The binder covers a largely helical surface of its target, a Veillonellaceae transcriptional regulator with an XRE-family helix-turn-helix domain. Charged side chains are plentiful here, interspersed with tyrosine, leucine and methionine. All structures and binding effects described below are computed, not measured.

Target sequence: MGQHFVDVMKKTRNEKGWTQYRLAKECGLSREMISKLELEMHSPMISTVERICSALGIEIVFKKKS

Starting binder, a 120-residue nanobody: EVQLVESGGGLVQAGGSLRLSCAASGFTISDFDTTWYRQAPGKEREWVAAIFSSGSTGYADSVKGRFTISRDNSKNTVYLQMNSLKPEDTAVYYCNVRYDSEDEEYIQYWGQGTQVTVSS

This is the structural model for those sequences.
């Protein structure tokens, strides 16, 4: 789950041509935090995921299992 | 002019130790985040240890407690002390430095790699 988010974050950031610093600026986090997340040093809080997704234009969707 | 040179690799028995060096010239290494990666034959490159410009460090679970990353600013060099080496640590080890500035300037350098072979 967290690995999947990190893959999407990195891919989307690179597609936008954004540096880690630019992403950090857009979501109000430190550049070091972005770097640590991309290395998967720790799992982000949901609030952190929401801020990053908002900055990247990514929608978080919850699907109920059928 | 700009160089990042790894050294310290070699052949060592299981349980042994090696210290890798990542020496920088042409730039100040403490301004960069430095990450050691490794790649074994047939496997994807993986990170093992990082030291950030702030001095903060982090390690992959597979090396925690055995590897220590450090920086000596007077020598413009980052080190990876590898203790209690296992055959699974056999790989080419690469030093990577990344600078990501307020000016949206992005700089990345890779070293050439140094072979570490751990025999059982």
């Amino acid at each position: 789950m967290g690995q999947h988010f990190v893959d999407v974050m990195k891919k989307t950031r690179n597609e936008k041509g954004w540096t880690q610093y630019r992403l950090a600026k857009e979501c109000g986090l430190s550049r070091e935090m972005i770097s640590k997340l991309e290395l998967e040093m720790h799992s982000p809080m949901i609030s952190t995921v929401e801020r990053i997704c908002s900055a990247l234009g990514i929608e978080i969707v919850f699907k109920k299992k059928s | 002019e700009v160089q990042l040179v790894e050294s310290g690799g070699g052949l060592v028995q299981a349980g042994g130790s090696l210290r890798l060096s990542c020496a920088a010239s042409g730039f100040t290494i403490s301004d960069f985040d430095t990450t050691w990666y490794r790649q074994a034959p047939g496997k994807e490159r993986e990170w093992v240890a990082a030291i950030f410009s702030s001095g903060s460090t982090g390690y992959a679970d597979s090396v925690k407690g055995r590897f220590t990353i450090s920086r000596d600013n007077s020598k413009n060099t980052v080190y990876l002390q590898m203790n209690s080496l296992k055959p699974e640590d056999t790989a080419v080890y690469y030093c990577n430095v990344r600078y990501d500035s307020e000016d949206e300037e992005y700089i990345q350098y890779w070293g050439q790699g140094t072979q570490v072979t751990v025999s059982s």

Numbering is sequential along each chain, not by an antibody scheme. Of the binder's three variable loops, CDR1 supplies a salt bridge from D33 to target R31, CDR2 meets target E32, K36 and M41, and CDR3 lies along target T19 to R22. Framework residue W47 rests against target L39 and M41. Every substitution is made in the binder, starting from the best design so far, called the baseline.

## Design 1: F52K and D100W

F52 rests against target E32, K36 and M41, while D100 hydrogen-bonds to target T19 and the backbone of Q20 and Y21. Should F52K with D100W be avoided?

Result: Yes, predicted binding drops sharply, and the binder cannot be placed reliably. Lost aromatic packing, lost hydrogen bonds or both could be responsible.

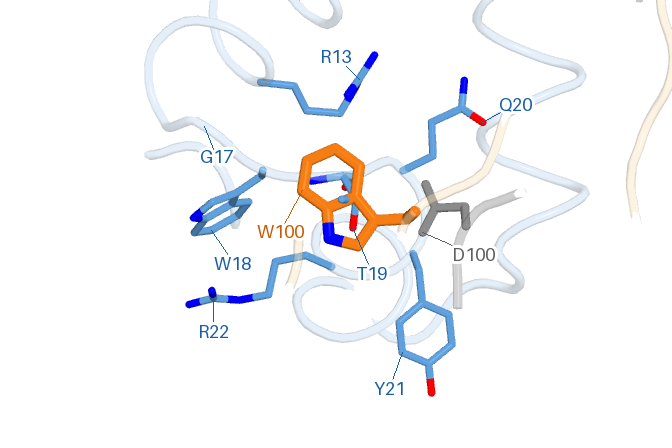
D100W, overlaid on the earlier pose near target R13 and G17 to R22, with the old side chain gray, the new one orange and target residues blue. These views use one predicted model apiece and draw its polar contacts as dashes; some don't hold up in repeat predictions, and the text doesn't count them.

## Design 2: S101F

S101 in CDR3 only grazes target Y21. What is the impact of S101F on binding strength?

Result: Predicted binding strength decreases. No dependable model of the complex emerges, so contacts cannot explain the loss.

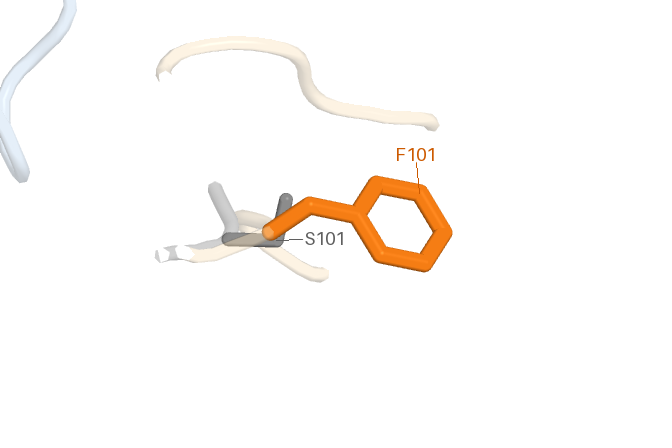
S101F, with no target residue close enough to draw.

## Design 3: S54N

S54 in CDR2 hydrogen-bonds to target E32. Is binding preserved in the S54N variant?

Result: No, it is predicted to be reduced, and the binder's placement is uncertain. The longer amide may fit beside E32 less well than a small hydroxyl. The starting design remains the baseline.

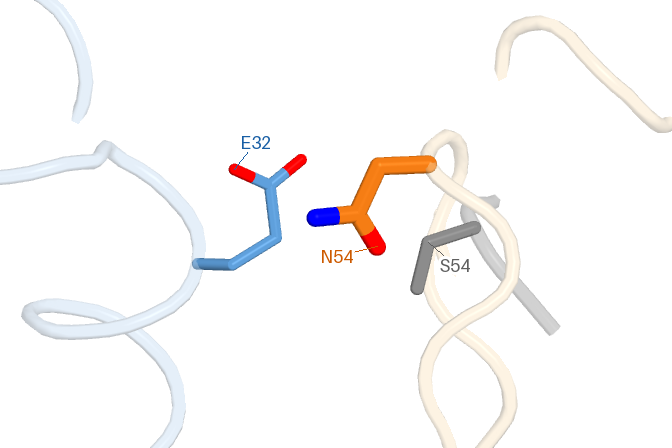
S54N beside target E32.

## Design 4: D103Y and E105T

Neither D103 nor E105 in CDR3 has a lasting contact with the target. Is the effect of D103Y with E105T on affinity positive, negative or null?

Result: Positive in the prediction, and both substitutions enter the baseline. Y103 lies against target Y21, R22 and K25, while T105 finds no steady partner. The new packing is a plausible cause, though neither substitution is tested alone.

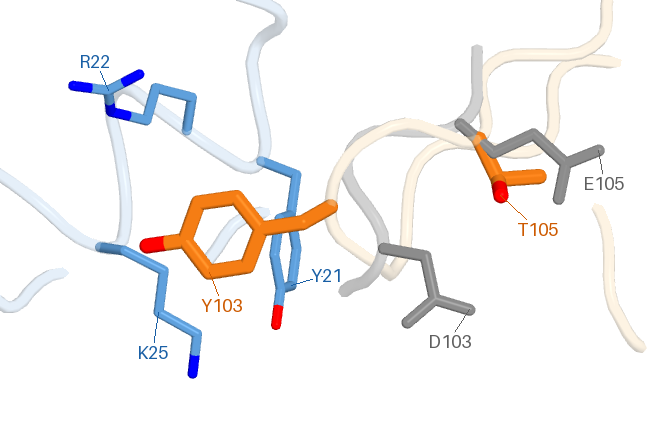
D103Y and E105T, with target Y21, R22 and K25.

## Design 5: I107R

I107 in CDR3 makes no consistent contact with the target. Should I107R be avoided?

Result: Not necessarily; it is computed to be about neutral, and is not kept. R107 also fails to engage the target, which may explain the tolerance, although binder R98 comes close to the similarly charged target R13.

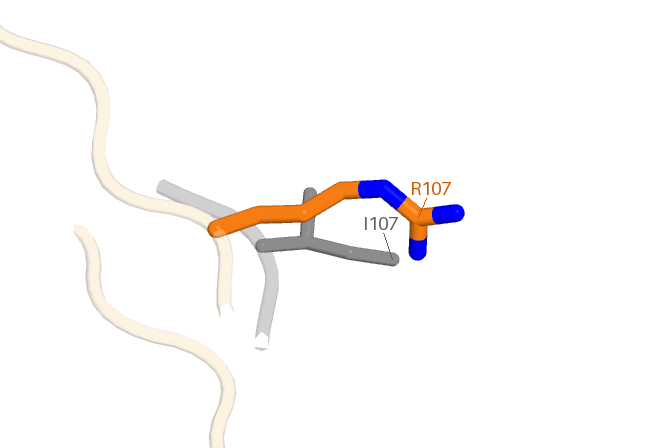
I107R, with no target residue near enough to show.

## Design 6: S101D and Y103D

In the baseline, S101 hydrogen-bonds to target R31, and Y103 covers target Y21, R22 and K25. How does S101D with Y103D affect binding strength?

Result: Modelled binding is essentially unaffected, and the baseline stands. D101 only brushes target Y21, and D103 gives up the tyrosine's packing. Added negative charge near target arginines might compensate, but the contacts alone do not explain the tie.

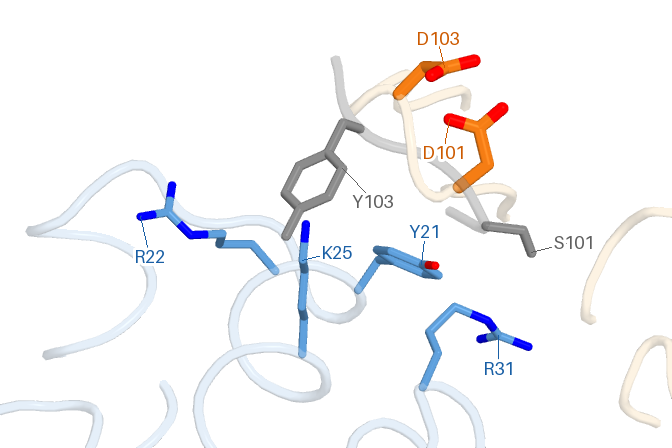
S101D and Y103D near target Y21, R22, K25 and R31.

## Design 7: S101W and E104H

S101 hydrogen-bonds to target R31. E104, which initially forms a salt bridge with target R22, now has no steady partner. Is binding preserved with S101W and E104H?

Result: Preserved and improved, by prediction, so both are carried forward. W101 settles against target Y21 and R31, while H104 just reaches target T19. The backbones of binder E102 and Y103 gain hydrogen bonds to T19 as D100 loses its own. The broad tryptophan ring probably suits the neighbouring tyrosine and arginine, though E104H may contribute.

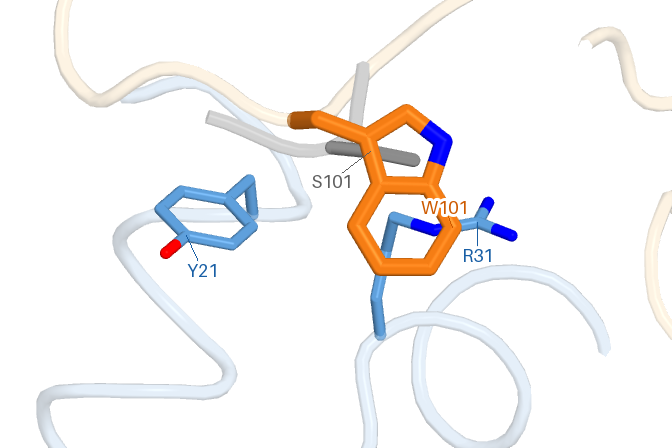
S101W with target Y21 and R31.

## Design 8: Y103S

Y103 contacts target Y21, R22 and K25, and its backbone hydrogen-bonds to target T19. Is the effect of Y103S on affinity positive, negative or null?

Result: Strongly negative, as computed. S103 retains only the contact with R22, and binder W101 loses its packing against Y21. A larger side chain at 103 may help seat the tryptophan, which is absent when aspartate is tolerated in design 6.

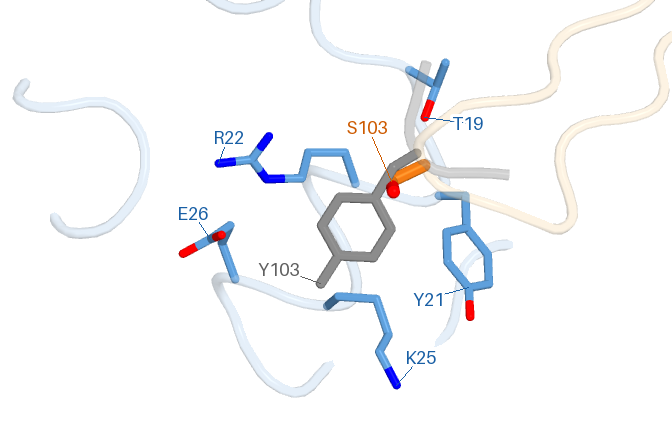
Y103S among target T19, Y21, R22, K25 and E26.

## Design 9: D100E

D100 hydrogen-bonds to the backbone of target Q20 and Y21, and through its own backbone to target R31. Should D100E be avoided?

Result: Yes, expected binding drops. E100 lies against target T19 and Q20 but keeps only the Q20 hydrogen bond. Binder H104 gains bonds to target G17 and R22 without making up the loss. Since charge is unchanged, the extra carbon probably spoils the geometry.

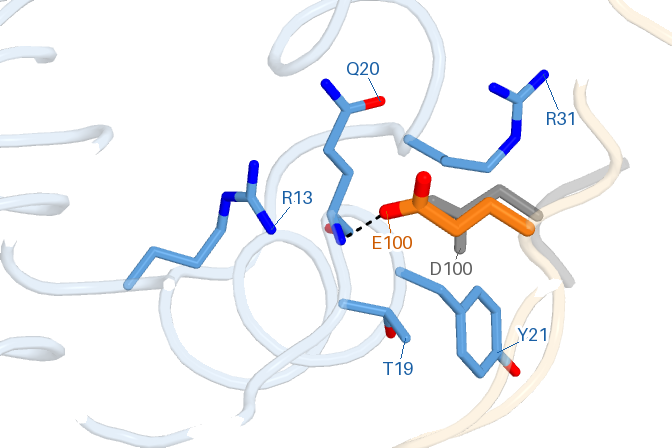
D100E near target R13, T19, Q20, Y21 and R31.

## Design 10: F52L and D100V

F52 sits against target E32, K36 and M41, and D100 bonds to the backbone of target Q20 and Y21. What does F52L with D100V do to binding strength?

Result: Predicted strength decreases greatly, with no trustworthy bound arrangement. Valine's side chain cannot hydrogen-bond and leucine lacks a flat ring; either could matter.

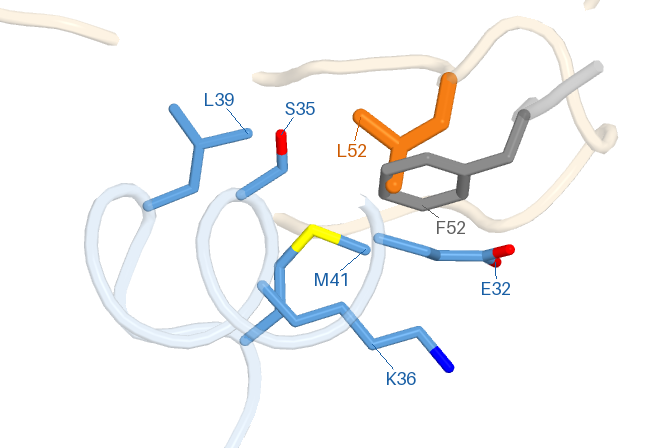
F52L beside target E32, S35, K36, L39 and M41.

## Design 11: D100E and T105E

D100 holds the backbone of target Q20 and Y21, whereas T105 only skims target T19. Is binding preserved with D100E and T105E?

Result: No, modelled binding is reduced. E100 forms a salt bridge with target R13 but again loses the bonds to Y21 and R31, and E105 remains peripheral. The new charge pair apparently cannot replace aspartate's fit.

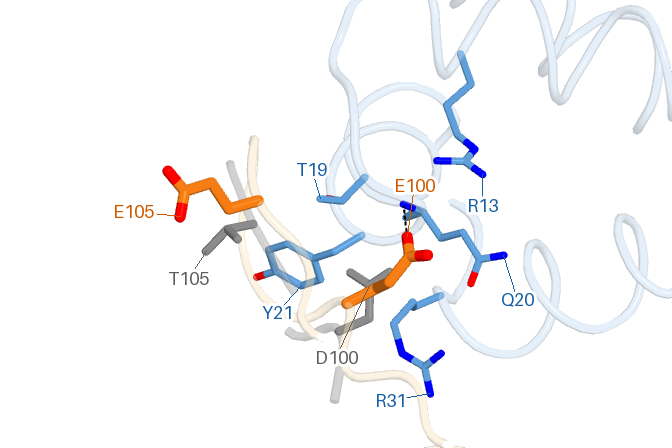
D100E and T105E, with target R13, T19, Q20, Y21 and R31.

## Design 12: W101F

W101 leans on target Y21 and R31. Is the effect of W101F on affinity positive, negative or null?

Result: The predicted effect is strongly negative. F101 makes no lasting target contact, and binder D100 loses its backbone bond to R31. Together with design 2, this suggests that an aromatic ring is not enough and that tryptophan's larger surface matters.

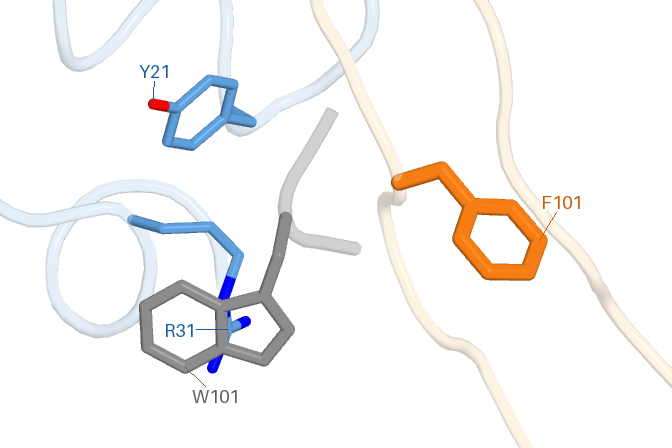
W101F next to target Y21 and R31.

## Design 13: Y103L

The baseline is still design 7, where Y103 touches target Y21, R22 and K25 and bonds through its backbone to T19. Should Y103L be avoided?

Result: No, it boosts predicted binding and joins the baseline. L103 nestles against target Y21 and R22. Binder R98 gains a hydrogen bond to target Q20 and binder Y106 meets target T19, although D100 loses its bond to target R31. Nonpolar bulk seems to be what helps, and leucine may let the loop settle better.

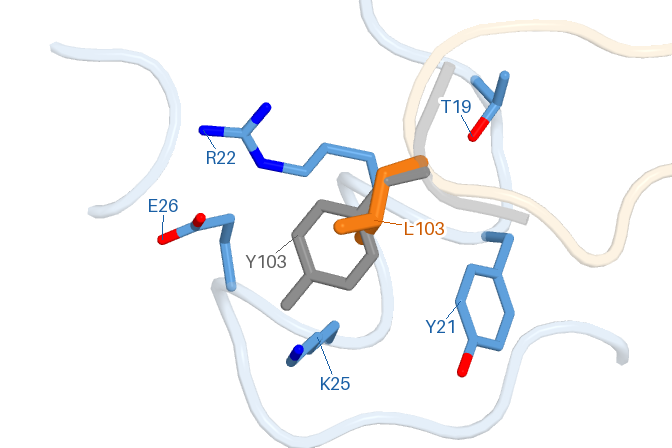
Y103L among target T19, Y21, R22, K25 and E26.

## Design 14: F52I and S54N

F52 spans target E32, K36 and M41, and S54 hydrogen-bonds to E32. What is the impact of F52I with S54N on binding strength?

Result: Computed strength decreases sharply. I52 misses K36, N54 touches E32 without bonding, and binder W47 and S56 lose hydrogen bonds to target L39 and E32, respectively. S54N is unfavorable alone in design 3, so isoleucine's share is uncertain.

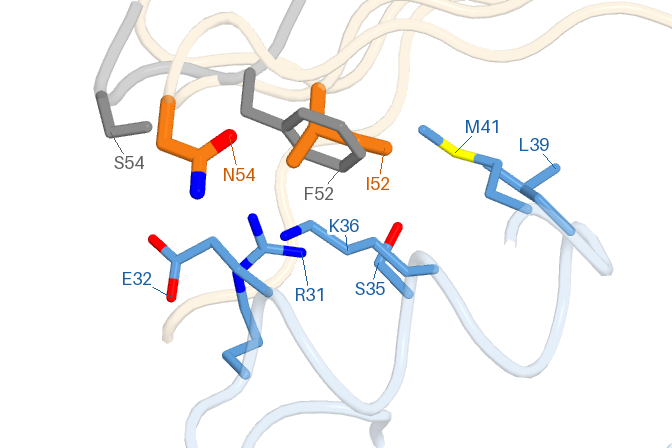
F52I and S54N facing target R31, E32, S35, K36, L39 and M41.

## Design 15: A50W

A50 in CDR2 makes only faint contact with target L39 and M41. Is binding preserved in the A50W variant?

Result: No, it is predicted to be greatly reduced. W50 presses on target K36 and L39, but binder F52 loses M41 and binder S56 loses its hydrogen bond to K36. The large ring probably crowds out its neighbours' contacts.

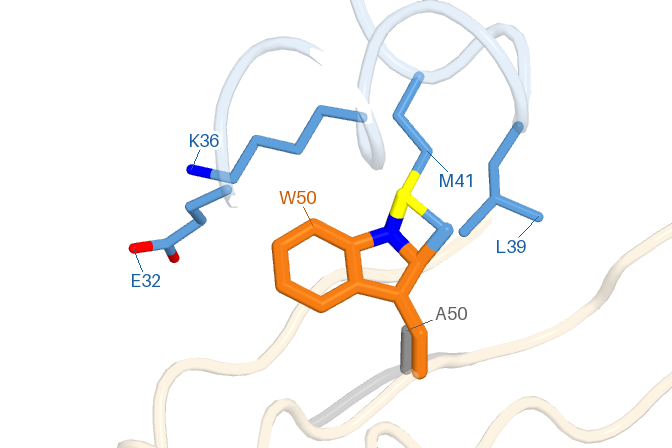
A50W near target E32, K36, L39 and M41.

## Design 16: S53Y

S53 in CDR2 lightly brushes target R31. Is the effect of S53Y on affinity positive, negative or null?

Result: Strongly negative in the model. Y53 has no steady target partner, and the contacts do not account for so large a loss.

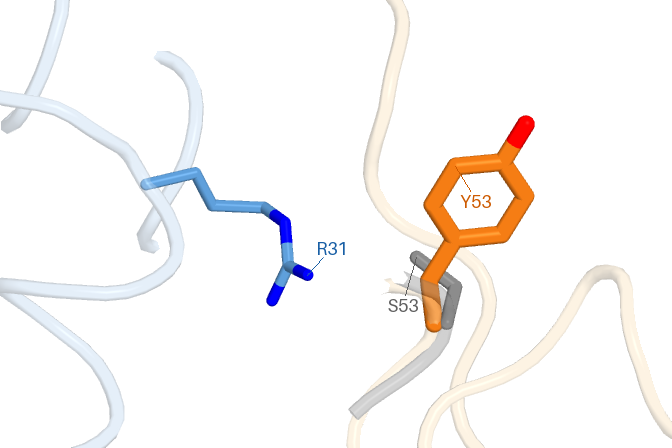
S53Y with target R31.

## Design 17: S54L and R98I

S54 hydrogen-bonds to target E32. R98 in CDR3 touches and hydrogen-bonds to target Q20, close to the positive charge of target R13. Should S54L with R98I be avoided?

Result: Yes, predicted binding drops steeply, and no reliable complex emerges. Both new side chains are unable to hydrogen-bond, which may outweigh any relief of charge repulsion.

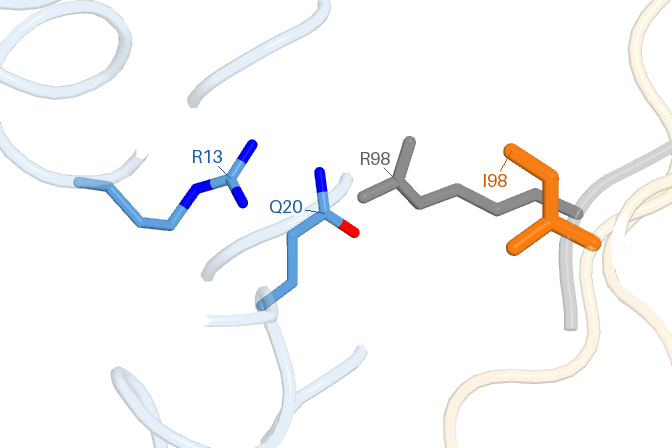
R98I near target R13 and Q20.

## Design 18: R98E and E102F

R98 bonds to target Q20 near R13, and the backbone of E102 bonds to target T19. How does R98E with E102F affect binding strength?

Result: Expected strength decreases greatly. Reversing the charge near R13 looks favorable on paper, but the binder's position is too uncertain to explain the loss or assign it to either substitution.

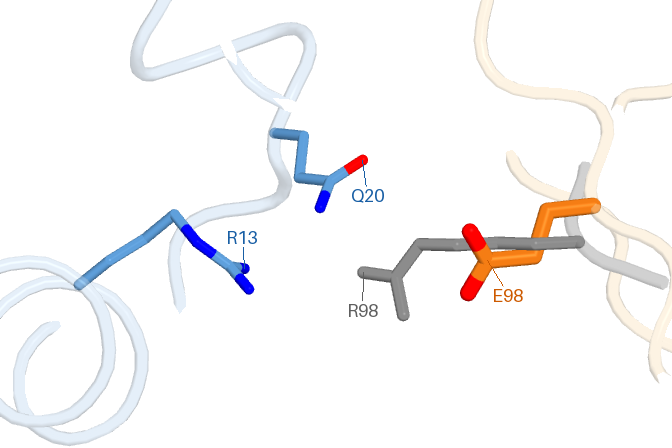
R98E near target R13 and Q20.

## Design 19: D100E and Y106S

D100 hydrogen-bonds to target T19 and the backbone of Q20 and Y21, while Y106 rests on T19. Is binding preserved with D100E and Y106S?

Result: No, predicted binding is much reduced. E100 pairs with target R13 but loses the T19 and Y21 bonds, S106 scarcely reaches T19, and binder R98 lets go of Q20. Lost tyrosine packing may compound glutamate's poorer fit.

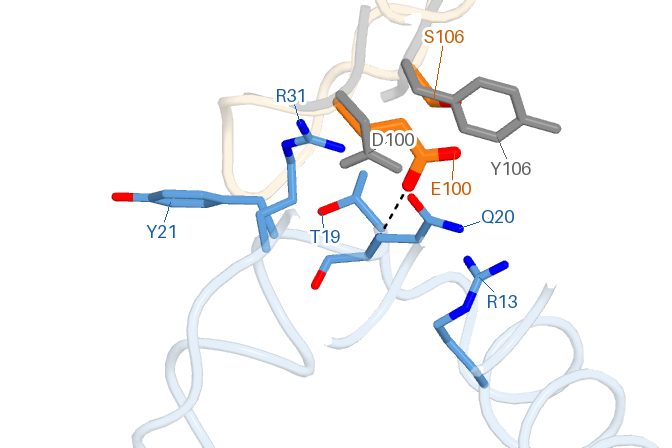
D100E and Y106S, with target R13, T19, Q20, Y21 and R31.

## What does this target want from a binder?

Design 13 is the best overall, carrying S101W, D103L, E104H and E105T relative to the start. It is predicted to bind far better than the starting nanobody, with a confidently modelled interface.

Final sequence: EVQLVESGGGLVQAGGSLRLSCAASGFTISDFDTTWYRQAPGKEREWVAAIFSSGSTGYADSVKGRFTISRDNSKNTVYLQMNSLKPEDTAVYYCNVRYDWELHTYIQYWGQGTQVTVSS

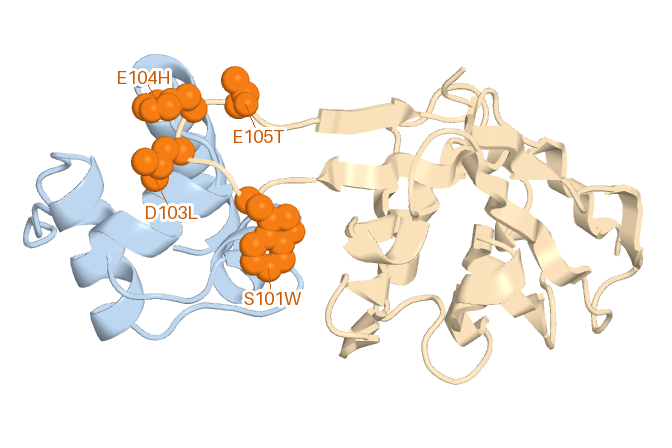
The final complex, with the target pale blue, the binder pale orange and side chains that differ from the start as orange spheres.

In CDR3, the predictions favor nonpolar packing around target Y21 alongside well-placed hydrogen bonds. Tryptophan at binder position 101 covers target Y21 and R31, and leucine at 103 covers Y21 and R22. Position 100 is best served by a short aspartate that bonds to the backbone of target Q20 and Y21. Binder R98, Y106 and the E102 backbone add contacts to target Q20 and T19, though their separate contributions, like those of H104 and T105, are not isolated.

Around target E32, K36 and M41, the predictions favor the original arrangement: an aromatic F52, small hydroxyls at S54 and S56, and small side chains at 50 and 53. Binder D33 keeps its salt bridge to target R31 and W47 its contacts with L39 and M41, but these two and S56 are never varied.

The predictions argue against lengthening or removing the acid at 100, phenylalanine at 101, serine at 103, asparagine at 54, and large rings at 50 or 53. A new contact tends not to pay off in these models when it displaces the packing and hydrogen bonds of CDR2.